# Reading a minibinder interface on a GreA/GreB domain protein

Our target was a transcription elongation factor GreA/GreB C-terminal domain-containing protein from Asticcacaulis: MTYLNTRPGRSAPLPHILIGWDDFETLNRLADAATGDLELAAQYLRRELDRAAVVATMKLNPAVVRLGSVVSYAAGTGAQRTVQLVLPGEADISAGRISILTPVGAALIGLRAGQTITFTTAQGRQQSLEVFGVDQAPPAKA

We started from this 71-residue minibinder with three helices: NEREELEKRIIRLAEELFELMFKKLFPGEESEEVREKFRKKFYAWIDGRFKLQSEDEFEKFLRRKIKKYSQ

Here is the predicted structure of the unmutated complex.
């Protein structure tokens, strides 16, 4: 290991993210419809969708976070948590389901285990988020 | 004029990107209904991006996407 005594920047370089076409279409539509309190998360989600590599949904690596994924992660120095990433109407914190239209939810999409991203919290502070595991849950029952 | 020529380039680039993405995401698809459903959603996305940027920035965005999907 050579010297790496560089002062950390404000954020790590953004990781490459992958999104399947069906999620890409759904999330763009969702972000475009968001208003009020959801607007900041929607703006962040739109930026992530713009930089994402879009692939055919059937070719998306199952280790990549997608709508419905069960994700183990930690933000900042916080404890590791496990949540399911869902649409806003399906969110239920007591059941461990978080909305894609939240700072954490929008930061998770398209990542895989081992990746880290810096995102801005609802209070305007920058925070890191590291993904430890991704499982693909069965589709939610109607 | 120069503005009209820029606008014509943008239209052409958007159609080129449409064809590249459709071919990649729906290989071998011949249904005009499927194609036009994708076109509607594609242009909703593109129009949303056009409104967020200058025309010069939007042209660069389209060229970057075309390069990505030309592989």
């Amino acid at each position: 290991m050579t010297y790496l005594n560089t002062r950390p920047g404000r954020s790590a370089p953004l990781p490459h993210i992958l999104i399947g076409w069906d999620d890409f279409e759904t999330l763009n539509r969702l972000a475009d419809a968001a208003t009020g309190d959801l607007e900041l998360a929607a703006q962040y989600l739109r930026r992530e969708l713009d930089r994402a590599a879009v692939v055919a949904t059937m070719k998306l690596n199952p280790a990549v976070v997608r709508l419905g994924s069960v994700v183990s992660y930690a933000a900042g120095t916080g404890a590791q948590r496990t949540v399911q990433l869902v649409l806003p109407g399906e969110a239920d914190i007591s059941a461990g389901r978080i909305s894609i239209l939240t700072p954490v939810g929008a930061a998770l999409i398209g990542l895989r285990a081992g990746q880290t991203i810096t995102f801005t919290t609802a209070q305007g502070r920058q925070q890191s988020l590291e993904v430890f595991g991704v499982d693909q849950a069965p589709p939610a029952k109607a | 004029n120069e503005r009209e020529e820029l606008e014509k380039r943008i239209i052409r680039l958007a159609e080129e990107l449409f064809e590249l993405m459709f071919k990649k995401l729906f290989p071998g698809e011949e249904s005009e209904e499927v194609r036009e459903k994708f076109r509607k959603k594609f242009y909703a996305w593109i129009d949303g991006r056009f409104k967020l940027q200058s025309e010069d920035e939007f042209e660069k965005f389209l060229r970057r996407k075309i390069k990505k999907y030309s592989q």

Let me show you the site. One helical stretch of the target offered aromatic Trp21 and Phe24 among polar Asp22, Glu25, Asn28, Arg29 and Asp32. Nearby lay charged Arg46, Asp50 and Arg51, followed by Val54 and Val55 on a strand and Ala52 and Ala56 in loops.

Everything here was computed rather than measured, with each verdict on binding drawn from a predicted structure. A script chose the substitutions, and each mutant was built on, and compared with, the best design so far.

## 1. L25W

It seemed that L25W, when placed in the starting design, was unfavorable to predicted binding. It put a bulky indole in place of a leucine on the binder's first helix. Neither design could be placed reliably on the target, so contacts could not tell us why.

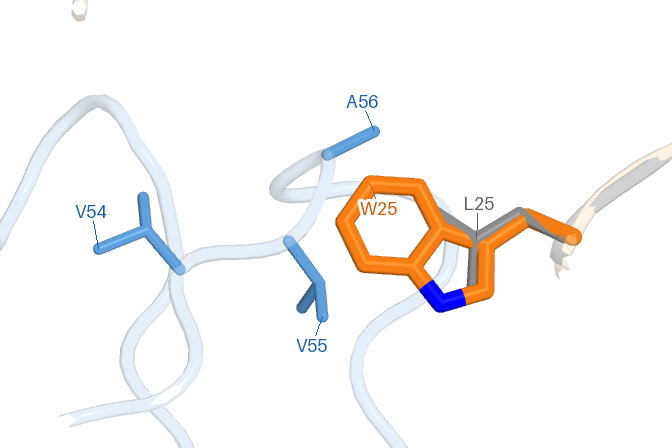
L25W near target Val54, Val55 and Ala56, the old binder overlaid on the new pose, with the old side chain gray, the new one orange and target residues blue. Throughout, dashed lines are the polar contacts of just the one model drawn; the text counts only contacts that most of the models share.

## 2. K65E and Y69D

The effect of K65E and Y69D on predicted binding was detrimental. A lysine and a tyrosine on the binder's third helix both became acids. Added negative charge might have suited this carboxylate-bearing site poorly, but with the pose still uncertain, that was only a guess.

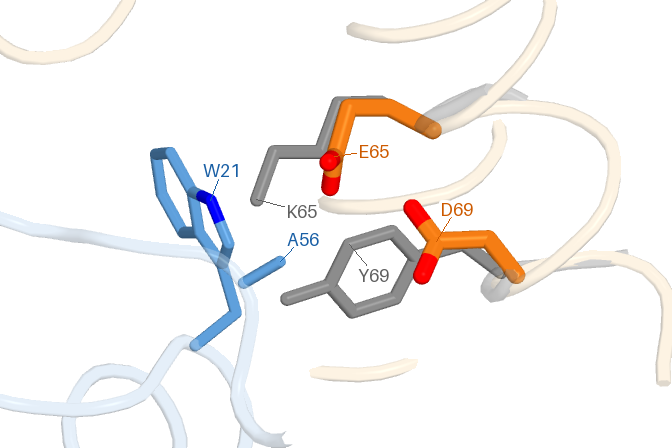
K65E and Y69D with target Trp21 and Ala56, the old binder overlaid on the new pose.

## 3. R49H and K68E

The binder was altered by R49H and K68E, and its modelled grip was thereby loosened. An arginine on its second helix became a shorter, mostly neutral histidine, and a lysine on its third became an acid. The charge again moved toward negative, though no dependable contacts tied that to the result.

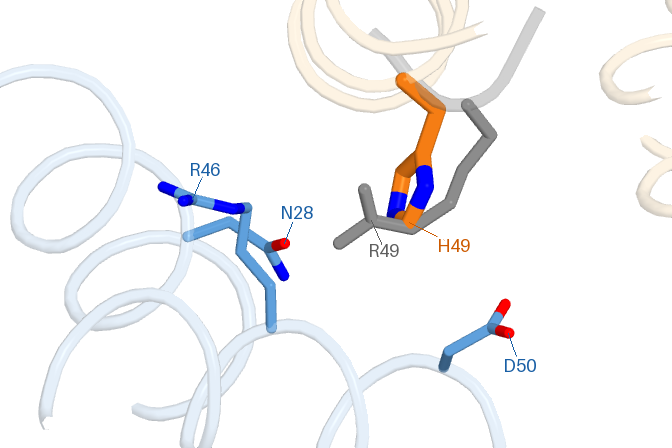
R49H with target Asn28, Arg46 and Asp50.

## 4. L25M and K65R

L25M and K65R seemed inconsequential for predicted binding. Both were conservative, keeping a hydrophobic side chain on the binder's first helix and a positive charge on its third. The pose remained unsettled, and we kept the starting design.

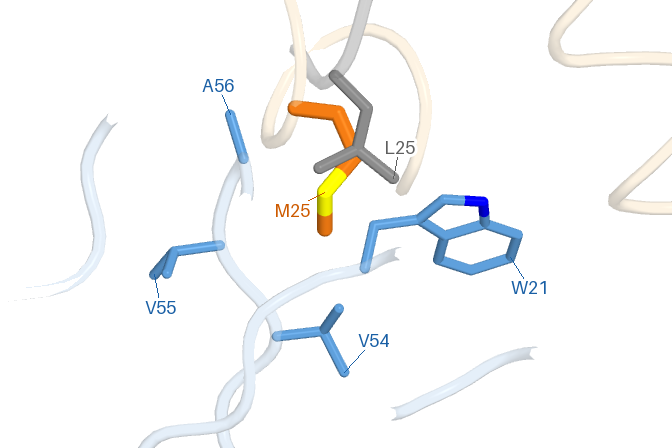
L25M with target Trp21, Val54, Val55 and Ala56.

## 5. W45I

The effect of W45I on predicted binding was strongly favorable. Now we had a well-defined pose, with Ile45, on the binder's second helix, nestled against target Trp21, Phe24 and Asn28. Tryptophan may have been too large for that spot, whereas compact isoleucine could cover the aromatic surface and let the helix approach. This became the best design so far.

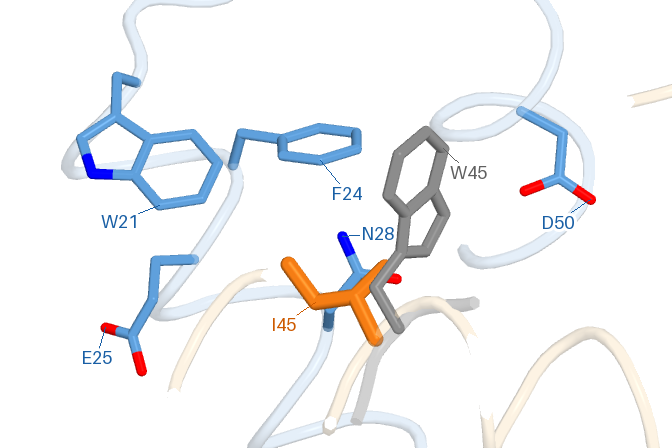
W45I with target Trp21, Phe24, Glu25, Asn28 and Asp50.

## 6. I45S and G48Q

With I45S and G48Q, the binder's modelled grip was greatly loosened, and its placement became uncertain. On its second helix, Ile45 had covered target Trp21 and Phe24, while Gly48 had grazed target Asp32. Serine probably gave up hydrophobic packing, and glutamine may have crowded the interface, but we could not separate the two.

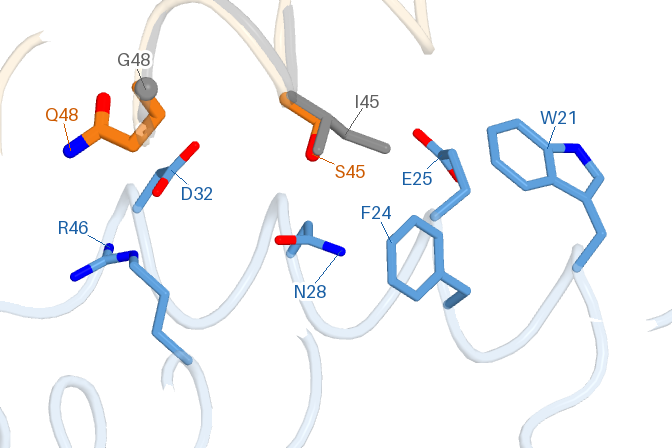
I45S and G48Q overlaid on the earlier pose, with target Trp21, Phe24, Asn28 and Asp32.

## 7. L25V and K41N

It seemed that L25V and K41N, placed in the best design so far, were very unfavorable to predicted binding. Binder Leu25 had rested against target Trp21, Val54 and Val55, and Lys41, on the binder's second helix, had lain along target Trp21 and Glu25. The mutant had no reliable pose. Both replacements were shorter, so lost reach was a plausible cause, as was the missing positive charge.

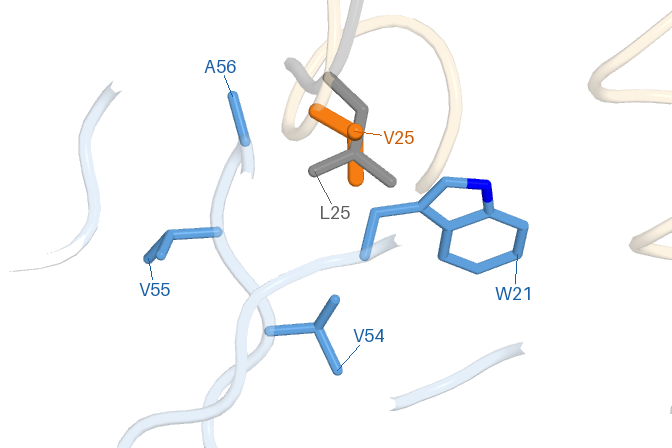
L25V with target Trp21, Val54, Val55 and Ala56.

## 8. I45L

The effect of I45L on computed binding was severely detrimental. Binder Ile45 had fitted against target Trp21, Phe24 and Asn28, yet with leucine the pose could no longer be trusted. Notice that these side chains are isomers, with isoleucine branching nearer the backbone. The inference was that shape mattered here, beyond size and hydrophobicity.

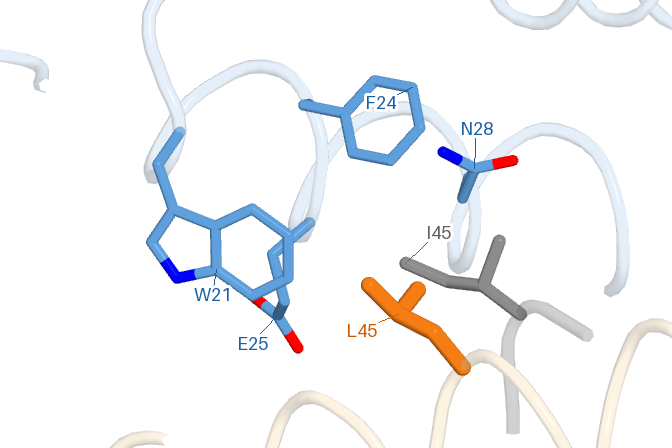
I45L with target Trp21, Phe24, Glu25 and Asn28.

## 9. K41F and A44L

The binder's second helix was altered by K41F and A44L, and its predicted grip was much weakened. Binder Lys41 had met target Trp21 and Glu25, whereas binder Ala44 had had no consistent partner. Adding hydrophobic bulk left no clear pose, perhaps because it removed a charge beside an acid, or because the larger groups did not fit.

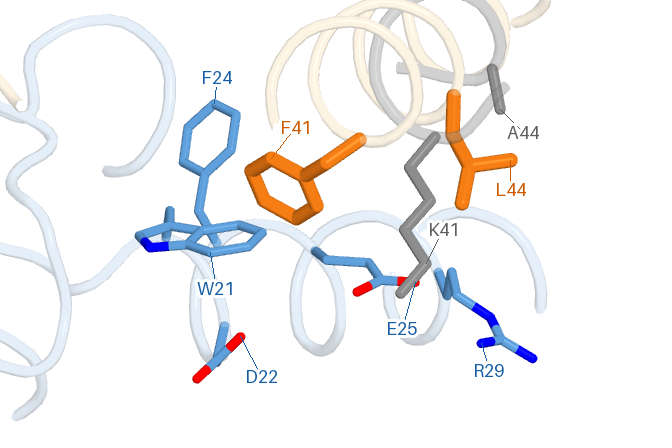
K41F and A44L with target Trp21, Asp22, Phe24, Glu25 and Arg29.

## 10. F61L and K68G

F61L and K68G appeared highly unfavorable to predicted binding. On the binder's third helix, Phe61 had leaned on target Asp50, and Lys68 had brushed target Arg51, Ala52 and Ala53. Afterwards the binder could not be positioned with confidence. Glycine may have destabilized the helix, although a cost from losing the ring could not be excluded.

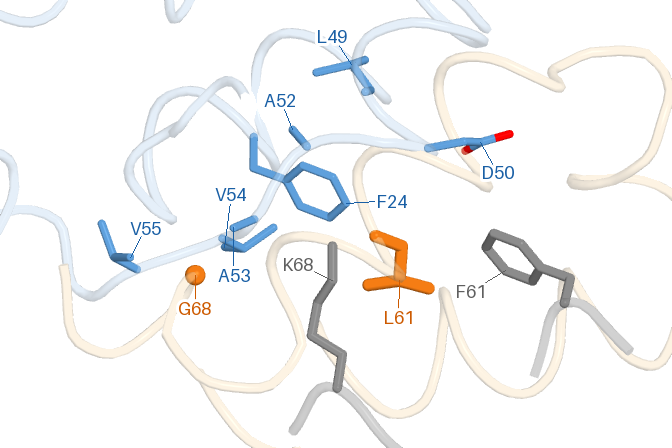
K68G and F61L overlaid on the earlier pose, with target residues including Asp50, Ala52 and Ala53.

## 11. F42P and R49Y

The effect of F42P and R49Y on modelled binding was strongly detrimental, and the pose became unreliable. Binder Phe42 had only skimmed target Trp21, but proline, lacking a backbone amide hydrogen, could have disrupted the binder's second helix. Binder Arg49, despite sitting near the like charge of target Arg46, had made a hydrogen bond to target Asn28 and a salt bridge to target Asp50. Tyrosine could not supply that bridge, so either substitution might have been responsible.

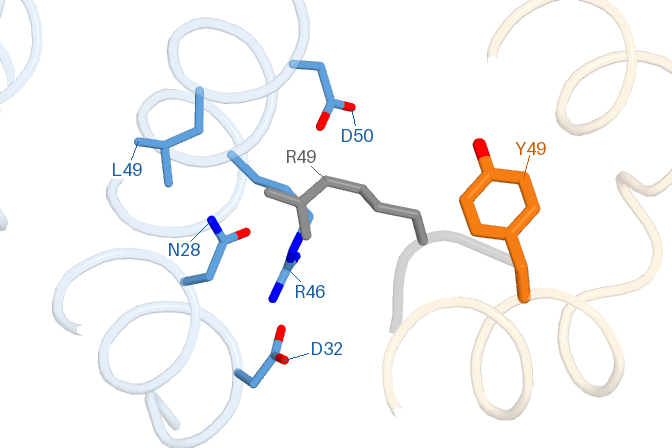
R49Y overlaid on the earlier pose, with target Asn28, Asp32, Arg46, Leu49 and Asp50.

## 12. L25V and K41P

The binder was altered by L25V and K41P, and its predicted hold was greatly loosened. This time we could inspect the new contacts. Binder Val25 kept target Trp21 and reached Ala56, but lost the target's Val54 and Val55. Binder Pro41 still met target Trp21 and Glu25, though without lysine's charge and probably at a cost to the helix. Either change could have hurt.

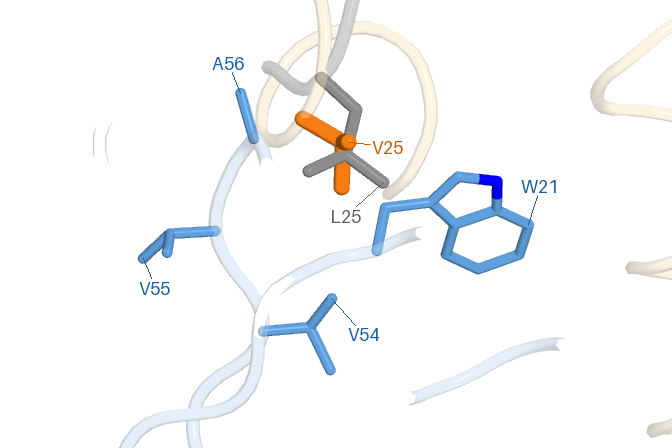
L25V beside target Trp21, Val54, Val55 and Ala56.

## 13. L25I and F61Y

It seemed that L25I and F61Y, placed in the best design so far, were very favorable to predicted binding. Binder Ile25 kept leucine's contacts with target Trp21, Val54 and Val55 and added Ala56, while binder Tyr61 touched target Asp50 more lightly than phenylalanine had.

The interface also shifted elsewhere. Binder Phe26 settled against target Trp21 and Ala56, and binder Lys41 gained a salt bridge to target Asp22. Binder Arg49 was no longer close to target Arg46, while binder Met21 lost contact with target Val54. This suggested a better seating overall, though neither substitution was tested alone. Both were carried forward.

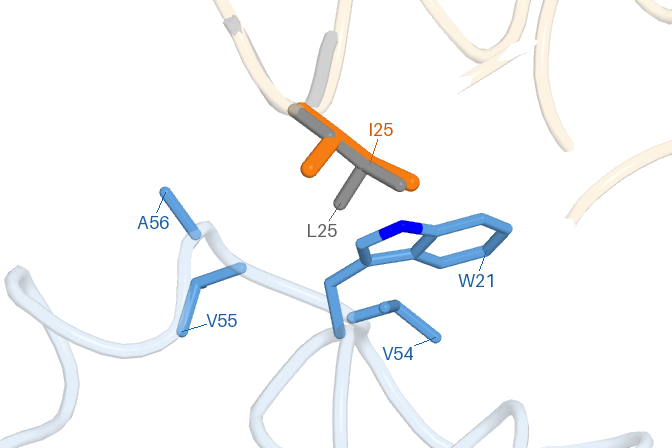
L25I with target Trp21, Val54, Val55 and Ala56, the old binder overlaid on the new pose.

## 14. I10K and Y61L

The effect of I10K and Y61L on predicted binding was neutral. Position 10, on the binder's first helix, had no lasting target contact either way. Binder Leu61 grazed target Asp50 as tyrosine had, and binder Arg49 was again near target Arg46. Tyrosine thus looked dispensable in this setting, but the best design so far stayed unchanged.

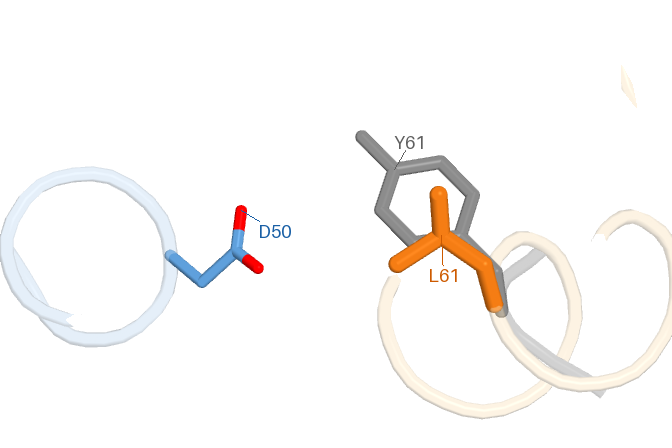
Y61L with target Asp50.

## 15. E7R and F18K

The binder was altered by E7R and F18K, and its modelled grip was thereby tightened. Neither position, both on its first helix, engaged the target steadily before or after, so contacts did not explain the gain. Extra positive charge may have complemented the site's acids from a distance. We carried both forward.

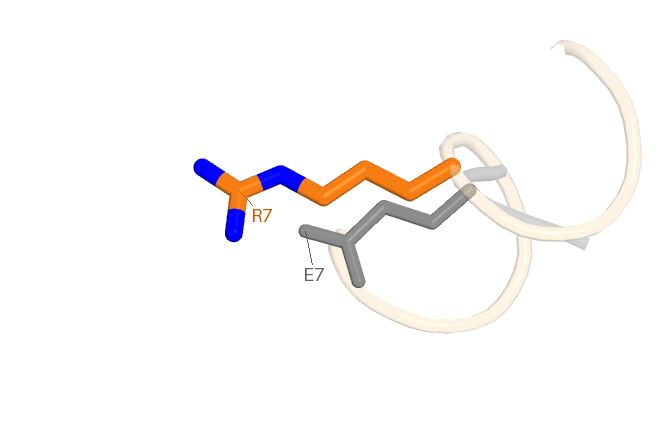
E7R, with no target residue near enough to be drawn.

## 16. F42T and K65N

F42T and K65N appeared unfavorable to computed binding. Binder Thr42 kept phenylalanine's glancing contact with target Trp21, binder Asn65 lost lysine's light touch on target Asp50, and binder Arg49 came close to target Arg46. The lost charge could have mattered, as could putting two weak helix formers into helices. Neither substitution was kept.

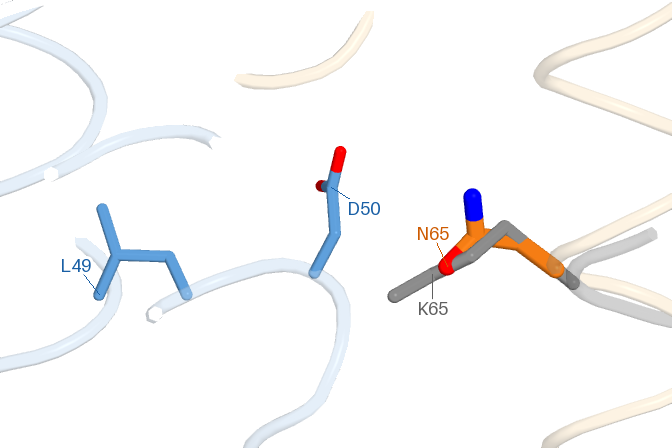
K65N with target Leu49 and Asp50.

## 17. K41Y and R49K

The effect of K41Y and R49K on predicted binding was severely detrimental. Binder Tyr41 lay against target Trp21, Asp22 and Glu25, but lysine's salt bridge to that aspartate was gone. Binder Lys49 kept the hydrogen bond to target Asn28 and the bridge to target Asp32, yet lost the one to target Asp50. Arginine's broad guanidinium could apparently span acids that a single amine could not. Either missing bridge may have contributed.

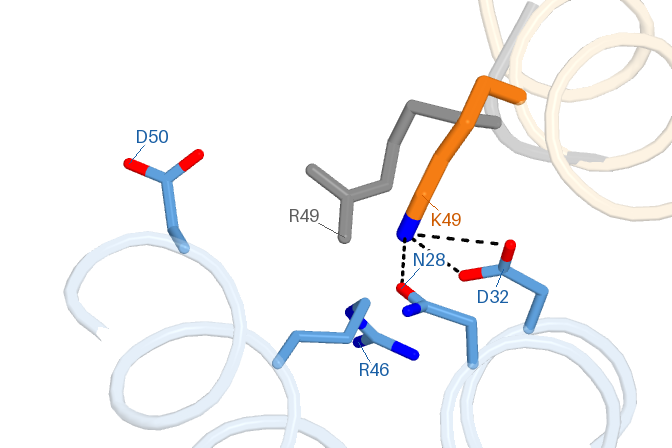
R49K with target Asn28, Asp32, Arg46 and Asp50.

## What this target wanted

The best design overall was mutant 15, which carried E7R, F18K, L25I, W45I and F61Y and was predicted to bind far better than the start, in a well-defined pose.

Here is its sequence: NEREELRKRIIRLAEELKELMFKKIFPGEESEEVREKFRKKFYAIIDGRFKLQSEDEFEKYLRRKIKKYSQ

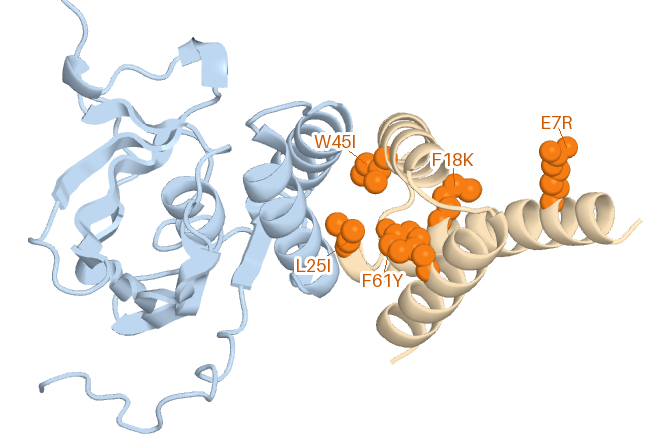
The whole final complex, with the target pale blue, the binder pale orange and side chains that differ from the start as orange spheres.

So what should you take home? The predictions favored closely fitted hydrophobic packing around target Trp21. The clearest case was binder Ile45, against target Trp21 and Phe24, where neither tryptophan nor leucine served. Binder Ile25 extended the packing to target Val54, Val55 and Ala56, though its advantage was seen only in a pair. Binder Phe26 and Phe38 added aromatic cover for the same tryptophan.

Around that core, the predictions favored long, positive side chains. Binder Lys41 paired with target Asp22, binder Arg49 linked target Asn28, Asp32 and Asp50, and binder Lys68 hydrogen-bonded to the backbone of target Asp50 and Ala52. Binder Leu52 also rested against target Asp32.

As for what to avoid, the predictions argued most directly against reshaping binder Ile45. With less certainty, since those substitutions came in pairs, they also argued against shortening binder position 25, replacing its Lys41 or Arg49, making it more negative, or putting proline or glycine into its contacting helices.